The target is a bacterial DUF1902 domain-containing protein: MPNKVEFHIEALWDEQAHVWVATSEDVPGLATEADTQEALMEKLNMMVPELLVLNGVRIGKKTQIEVLSKRKALLPIAP

The starting binder is a nanobody, with residues numbered sequentially along each chain: EVQLLESGGGLVQPGGSLRLSCAASGRTSSFLYMAWFRQAPGKERELVSEIDLVGRTEYADSVKGRFTISRDNSKNTLYLQMNSLKPEDTAVYYCNAEQFYDFEFVEYWGQGTLVTVSS

A model of the two together, with the target as the first chain:
Amino acid sequence: MPNKVEFHIEALWDEQAHVWVATSEDVPGLATEADTQEALMEKLNMMVPELLVLNGVRIGKKTQIEVLSKRKALLPIAP
Amino acid sequence: EVQLLESGGGLVQPGGSLRLSCAASGRTSSFLYMAWFRQAPGKERELVSEIDLVGRTEYADSVKGRFTISRDNSKNTLYLQMNSLKPEDTAVYYCNAEQFYDFEFVEYWGQGTLVTVSS
Repeated sequence: MPNKVEFHIEALWDEQAHVWVATSEDVPGLATEADTQEALMEKLNMMVPELLVLNGVRIGKKTQIEVLSKRKALLPIAP
Repeated sequence: EVQLLESGGGLVQPGGSLRLSCAASGRTSSFLYMAWFRQAPGKERELVSEIDLVGRTEYADSVKGRFTISRDNSKNTLYLQMNSLKPEDTAVYYCNAEQFYDFEFVEYWGQGTLVTVSS
């Protein structure tokens, strides 16, 4: 059942910068990065609740955050 | 562990004033919301006022214009200035705080402080 208490975040691997970059259309103002998925999740744990409150969103125990991570990689070419 | 401790309750005449304080200890730097609730004898606990992390406030209709909520982040303390008190304000007043910590939404309550408004 769709519900607007669910907030979606995309994490994209930046191959040039070697970091995971998190953005979200559901969480305006979210722009952060980290070297690992675990470090990114720690930042999101701190940042997303505060950003939602700053945006005027009342959050509570039913609020859900979903993170979708994407990474592209080149297949190796045999010498 | 977060703990909330209320103070400032007491006996006051109608038209008087009291200032409630709620001292927070423990992991206090991330409270998203803090609030005062009250419960009068034989009644359900009701929201009196709420303040969020940027200072936006809400008040129950019955206290608007008479009560002012505020917080001092440097002291981790929530206040309720109560002016023009009425007998119907008599209740136990509870401090409440809401935090998102370690991927969980967590709510904390104080033990309460009694306010009696008696003519």

All the structures and binding outcomes here are computed predictions, not measurements.

What happens when the binder takes L32→F in CDR1 and L53→D in CDR2? The variant scores far below the starting design, our first reference, and the model cannot place it with confidence. Both leucines lay against the target's E50 and V53, and L32 also reached P49 and I59. A bulkier ring may crowd that largely nonpolar patch, and aspartate may be repelled by the target's E50, but the two effects cannot be separated.

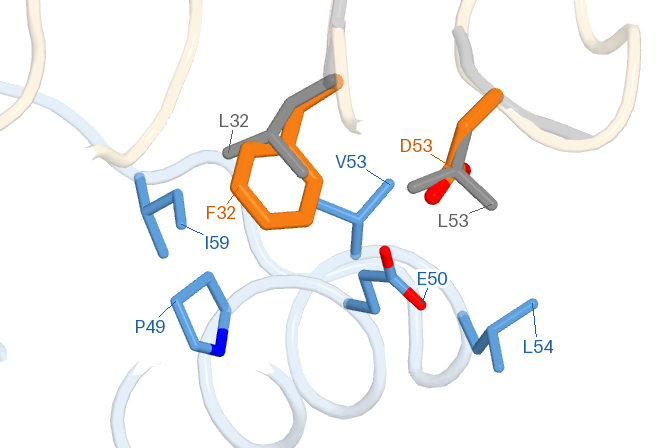
L32→F and L53→D, overlaid on the earlier pose by target P49, E50, V53, L54 and I59, with old side chains gray, new ones orange and target residues blue. The close-ups each come from a single predicted structure, whose polar contacts are dashed; the text goes by what most predictions agree on, which may be fewer bonds.

How does CDR3 respond to F100→W and F105→L? This design is more likely to bind, by the model, and becomes the reference, so both changes carry forward. F100 touched the target's N45 and P49. Tryptophan keeps those contacts, extends to I59 and I65, and hydrogen bonds to both the side chain and backbone of N45. Its larger ring and NH group plausibly suit a spot that mixes nonpolar and polar atoms. L105 holds the target's I59 and G60 but gives up K61, which now forms a salt bridge with the binder's E107. The gain belongs to the two changes together.

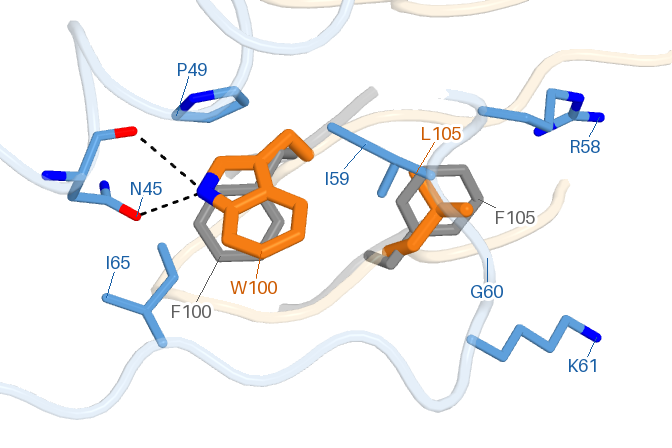
F100→W and F105→L among target N45, P49, R58, I59, G60, K61 and I65.

What about L32→F paired with D102→S in CDR3? The result scores far below the reference. F32 keeps the leucine's contacts with target P49, V53 and I59 and adds E50, while position 102 loses a faint touch on N45. Nearby contacts shift, and the binder's W100 loses its hydrogen bond to the backbone of N45. The ring may be nudging the interface out of register, though the serine could contribute too.

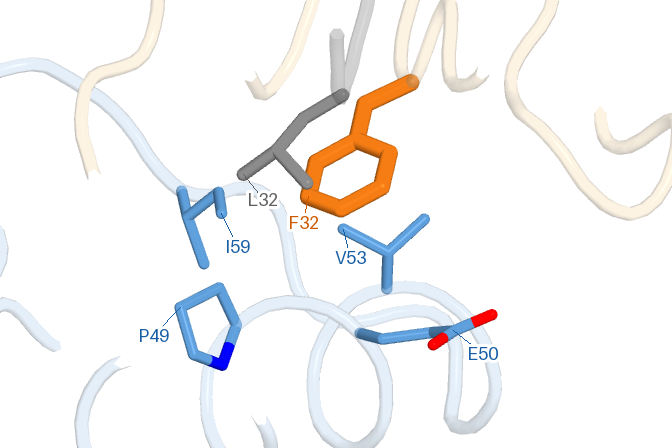
L32→F beside target P49, E50, V53 and I59.

Where do R56→K in CDR2 and L105→G in CDR3 lead? By the model, this variant is much less likely to bind. R56 hydrogen bonded to the backbone of target V53 and L54, whereas lysine, with the same charge but fewer hydrogen bond donors, finds no lasting partner. Glycine gives up the leucine's hold on target I59 and G60 and only grazes K61. The binder's W100 also slips off I59. Either change could account for much of the drop.

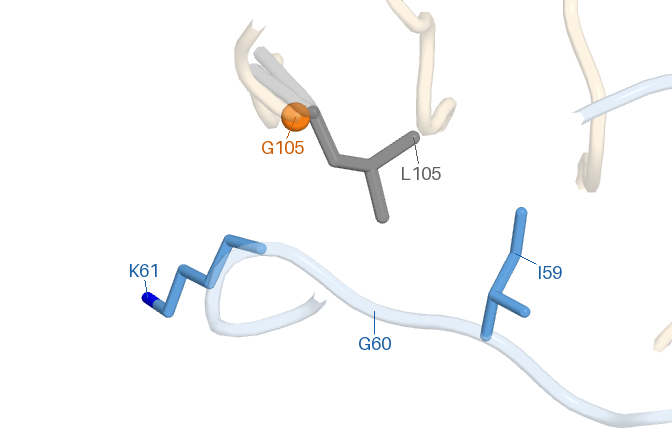
L105→G next to target I59, G60 and K61.

Do E104→Q and E107→D in CDR3 make a difference? The variant scores level with the reference, which stays in place. Position 104 has no regular contact with the target as either residue. The shorter aspartate at 107 still lies against the target's K61 and keeps the salt bridge, suggesting that either acid can serve there.

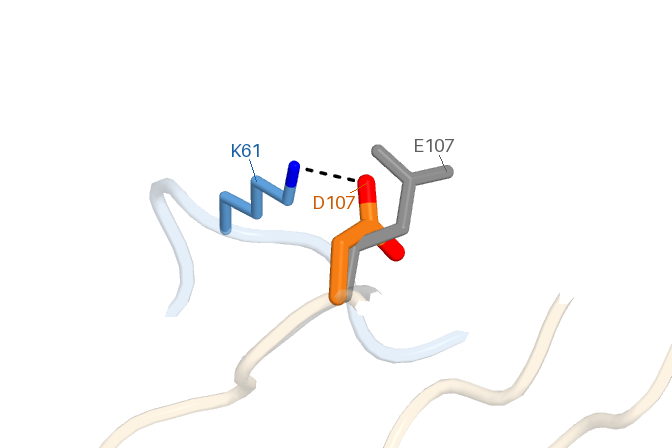
E107→D with target K61.

How do L32→N and L53→V fare? They put the design far below the reference. Where L32 covered target P49, V53 and I59, asparagine merely brushes V53, and a polar amide is probably a poor match for those hydrocarbon side chains. The shorter valine at binder position 53 trades the target's E50 for V53. The binder's W100 also loses its contact with I65.

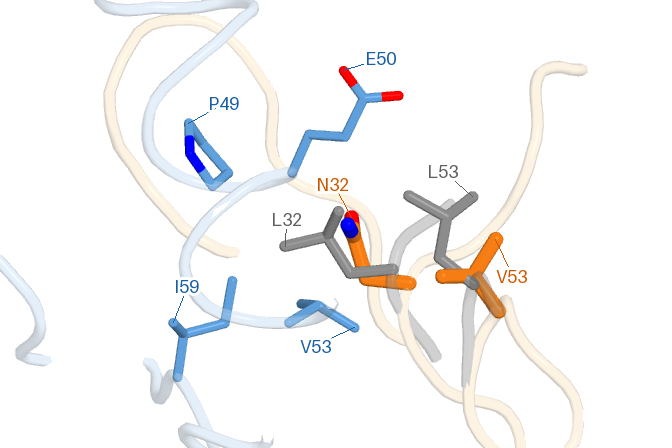
L32→N and L53→V near target P49, E50, V53 and I59.

What is the effect of W100→F with its neighbor Y101→F? The model makes this design less likely to bind than the reference. Phenylalanine at 100 still touches target N45 and P49, but it has no side-chain hydrogen bond donor, and both bonds to N45 disappear along with the reach to I59 and I65. Position 101 has no stable target contact before or after. That points toward tryptophan as the useful feature, although this trial does not isolate it.

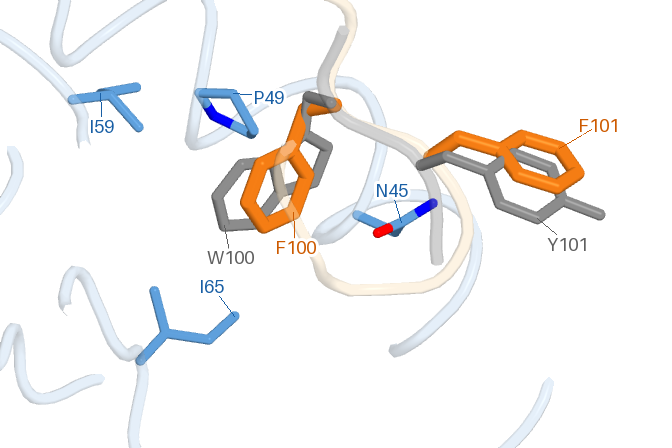
W100→F and Y101→F with target N45, P49, I59 and I65.

What follows from Y33→A in CDR1 and D102→P in CDR3? The pair scores far below the reference, with no reliable predicted complex. Y33 hydrogen bonded to the backbone of target V57 and I59 while resting against R58 and I59. Alanine has neither the hydroxyl nor the ring for that job. D102 only skimmed the target's N45, but proline restricts the backbone and might reshape the loop.

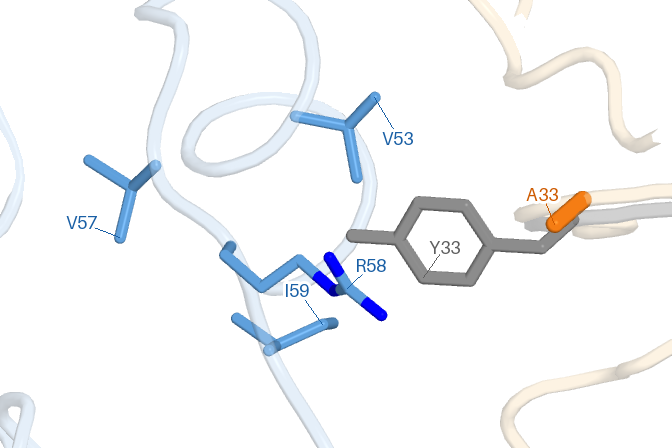
Y33→A by target V53, V57, R58 and I59.

And if L32→F is combined with F103→L in CDR3? The design is far less likely to bind, according to the model. F32 again adds the target's E50 to its contacts, and the binder's W100 again loses its bond to the N45 backbone. Seeing that shift with two different partner changes makes the ring at 32 a likely cause. Meanwhile, L103 touches target N45 and M46 but lacks the phenylalanine's contact with M41 and its backbone hydrogen bond to N45.

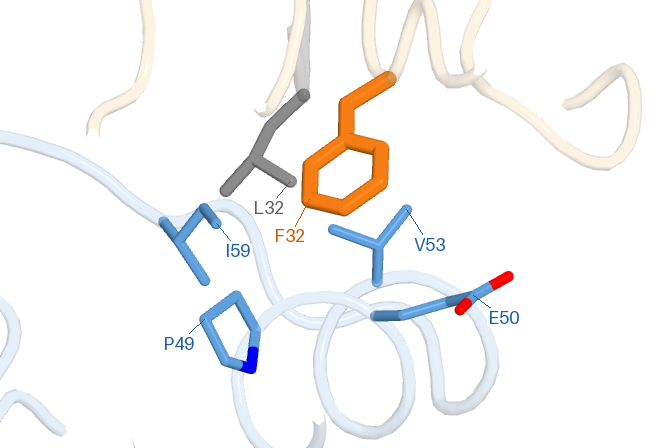
L32→F against target P49, E50, V53 and I59.

What do Y33→D in CDR1 and V54→L in CDR2 bring? They score far below the reference, and the binder's placement becomes uncertain. Aspartate might seem a natural partner for the target's R58, but it is much shorter than tyrosine and cannot normally donate a hydrogen bond to the backbone. It also offers no ring to cover I59. The binder's V54 had only a glancing contact with the target's L54, so the lost tyrosine is the likelier explanation.

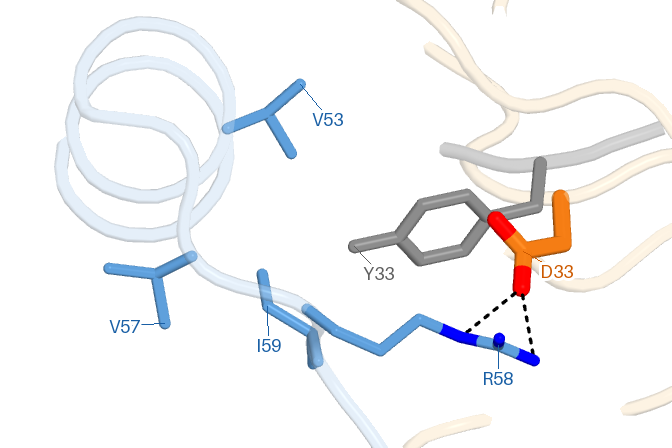
Y33→D near target V53, V57, R58 and I59.

How does the binder do with E50→Y in CDR2 and E107→W in CDR3? It is less likely to bind, by the model. The two glutamates formed salt bridges with the target's R58 and K61, respectively. Y50 makes no consistent contact, and W107 leans on K61 without a charge to pair with it. The binder's W100 also loses some packing against N45 and I65. Aromatic bulk seems not to replace charge pairing on this basic target loop.

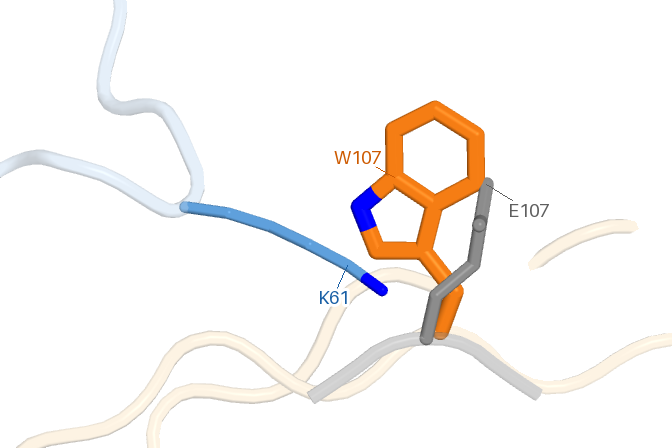
E107→W beside target K61.

What comes of the adjacent CDR1 changes L32→E and Y33→R? The variant lands far below the reference, and the model finds no convincing way to dock it. The original pair covered target P49, V53, R58 and I59 and bonded to the backbone of V57 and I59. Glutamate would bring a negative charge to a nonpolar patch near the target's E50, and arginine a positive one next to R58. Both look mismatched, though that is an inference from the reference structure.

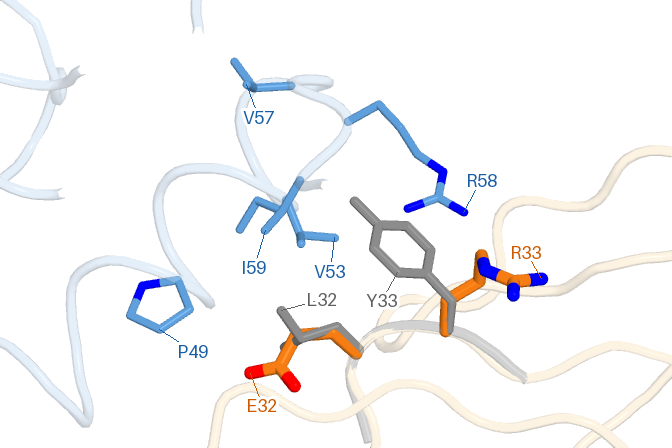
L32→E and Y33→R, overlaid on the earlier pose with target P49, V53, V57, R58 and I59.

What if Y33→R comes with L105→R in CDR3? By the model, the binder is much less likely to bind, and its position is again unresolved. Both original residues touched the target's I59, with Y33 also against R58 and L105 against G60. The changes put two positive charges beside a loop that already carries R58 and K61, so repulsion may compound the loss of nonpolar contact.

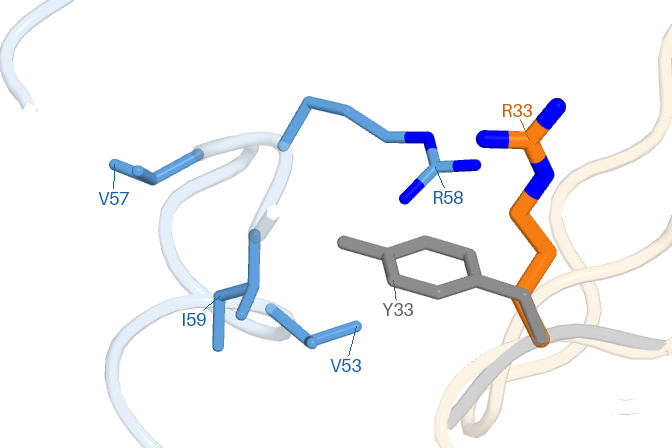
Y33→R, overlaid on the earlier pose with target V53, V57, R58 and I59.

How do Y33→W and E50→Q in the binder compare with the reference? They score below it. Tryptophan still lies against target R58 and I59 and adds V53, but the tyrosine's two hydrogen bonds to the backbone are gone. Neutral Q50 only grazes R58, where glutamate made a salt bridge. The drop is milder than in the earlier trials that changed Y33, which suggests that an aromatic ring preserves part of its role.

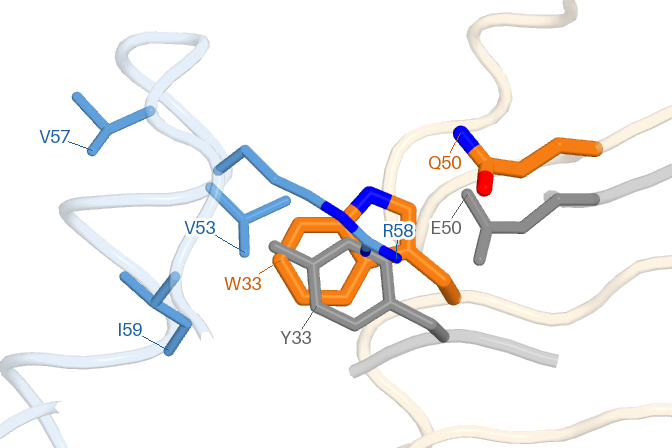
Y33→W and E50→Q with target V53, V57, R58 and I59.

Where do the CDR2 changes E50→G and L53→V leave the design? It scores far below the reference. Glycine removes the salt bridge to the target's R58, and valine again moves from the target's E50 to V53. CDR1 loosens as well: L32 loses target V53, while Y33 loses R58 and its bond to the I59 backbone. The binder's E50 may help hold R58 where the tyrosine can meet it, but the valine could share responsibility.

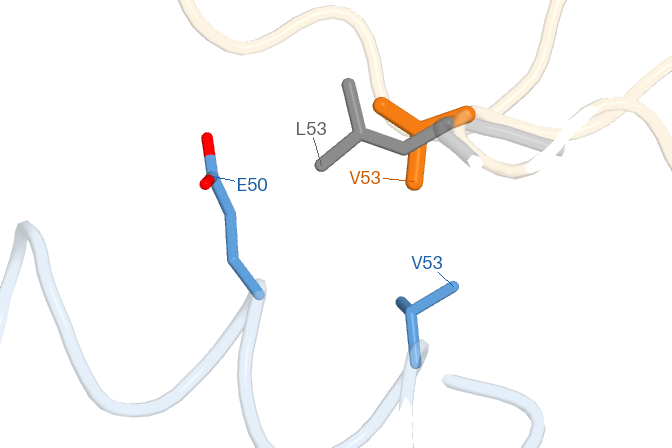
L53→V next to target E50 and V53.

What does the model make of Y33→G in CDR1 and R56→P in CDR2? It rates the variant far less likely to bind and places it in a different pose. The changes remove side chains that bonded to the target backbone at V57 and I59, and at V53 and L54. In the new arrangement, G33 just brushes the target's K61, and the backbone of P56 hydrogen bonds to K62. Those lost bonds probably helped fix the binder's orientation.

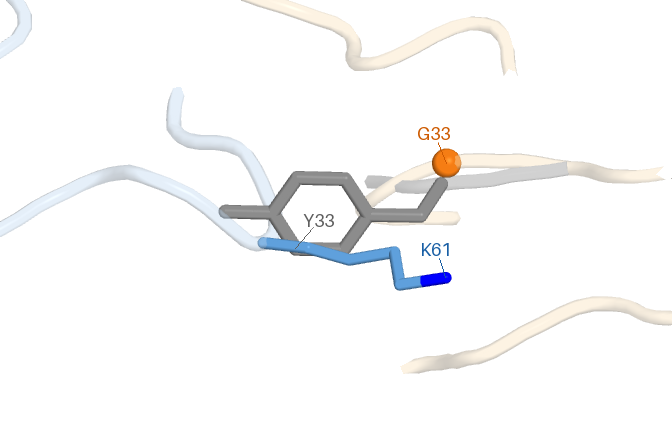
Y33→G near target K61, with the old binder overlaid on the new pose.

What happens with F103→Y and E107→W in CDR3? This combination scores below the reference. Tyrosine keeps the contact and backbone hydrogen bond with the target's N45 but loses M41, perhaps because a hydroxyl is less at home beside methionine. W107 again touches K61 without a salt bridge. The binder's W100 loses packing against N45 and I65, as in the other trial with W107, so the tyrosine may not be the main cause.

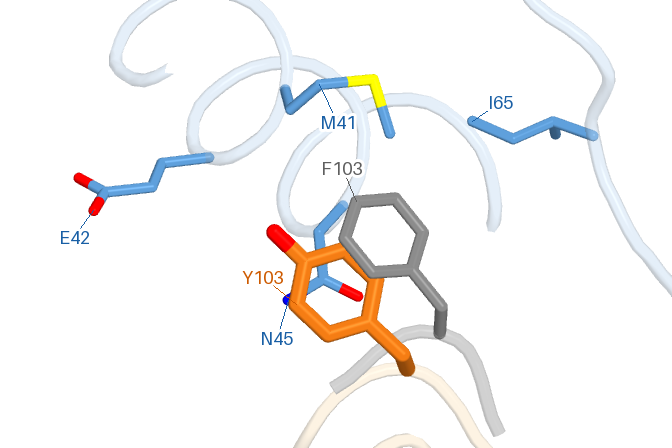
F103→Y among target M41, E42, N45 and I65.

How does Y33→A fare alongside D102→S? The design is much less likely to bind, by the model, and has no dependable docked position. Alanine again strips away the ring that met target R58 and I59 and the hydroxyl that bonded to the backbone. Serine replaces a residue that hardly reached N45, and it allowed a defined pose when paired with F32. Losing Y33 is therefore the more plausible reason for the uncertain placement.

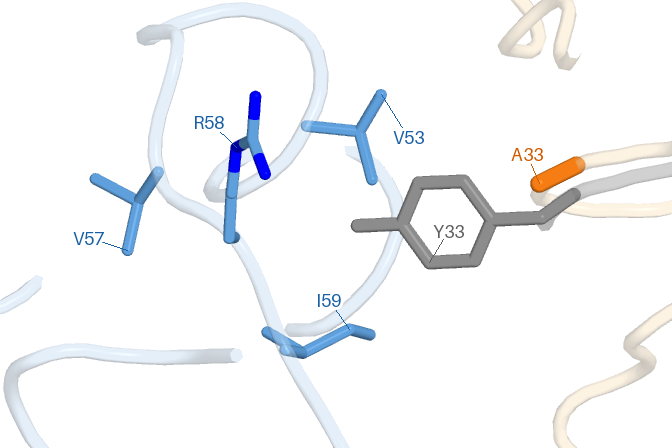
Y33→A with target V53, V57, R58 and I59.

What about S30→L and F31→I in CDR1? The design scores above the reference and replaces it, keeping both changes. Neither original residue had a persistent contact with the target. L30 now rests against M46 and E50 on the target's helix, while I31 still makes no regular contact. The longer nonpolar side chain at 30 probably helps by extending the interface, although an indirect effect from position 31 cannot be excluded.

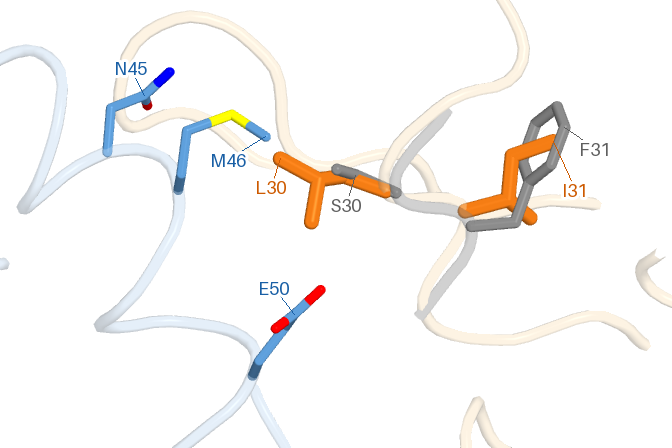
S30→L and F31→I near target N45, M46 and E50.

That design is the best overall. It carries S30→L, F31→I, F100→W and F105→L and scores far above the start, with moderate confidence in its predicted interface.

Its sequence is: EVQLLESGGGLVQPGGSLRLSCAASGRTSLILYMAWFRQAPGKERELVSEIDLVGRTEYADSVKGRFTISRDNSKNTLYLQMNSLKPEDTAVYYCNAEQWYDFELVEYWGQGTLVTVSS

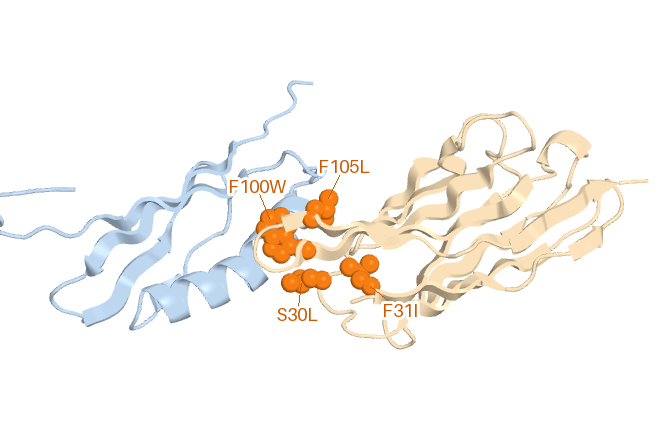
The final complex, with the target pale blue, the binder pale orange and side chains that differ from the start shown as orange spheres.

What does this target want from a binder? Along its helix, from M41 to L54, the predictions favor mostly nonpolar side chains of the appropriate size. In the final design, binder L30 covers target M46 and E50, L32 fits against P49, V53 and I59, and L53 meets E50. Binder F103 lies against M41, L44, N45 and I65. Tryptophan at 100 spans P49, I59 and I65 while hydrogen bonding to N45.

At the end of that helix and in the following loop, the predictions favor hydrogen bond donors for the target backbone: binder R56 for V53 and L54, and Y33 for V57 and I59. They also favor acids opposite the loop's positive charges, with binder E50 and E98 facing R58, and glutamate or aspartate at 107 facing K61. Leucine at 105 covers the target's I59 and G60 between them.

The predictions argue against replacing Y33, putting an aromatic or polar residue at 32, shortening L53, removing the salt bridges, or bringing positive charge up to the basic loop. Since every trial changed two residues, these preferences rest on recurring patterns and modelled contacts, and no single change has been tested alone.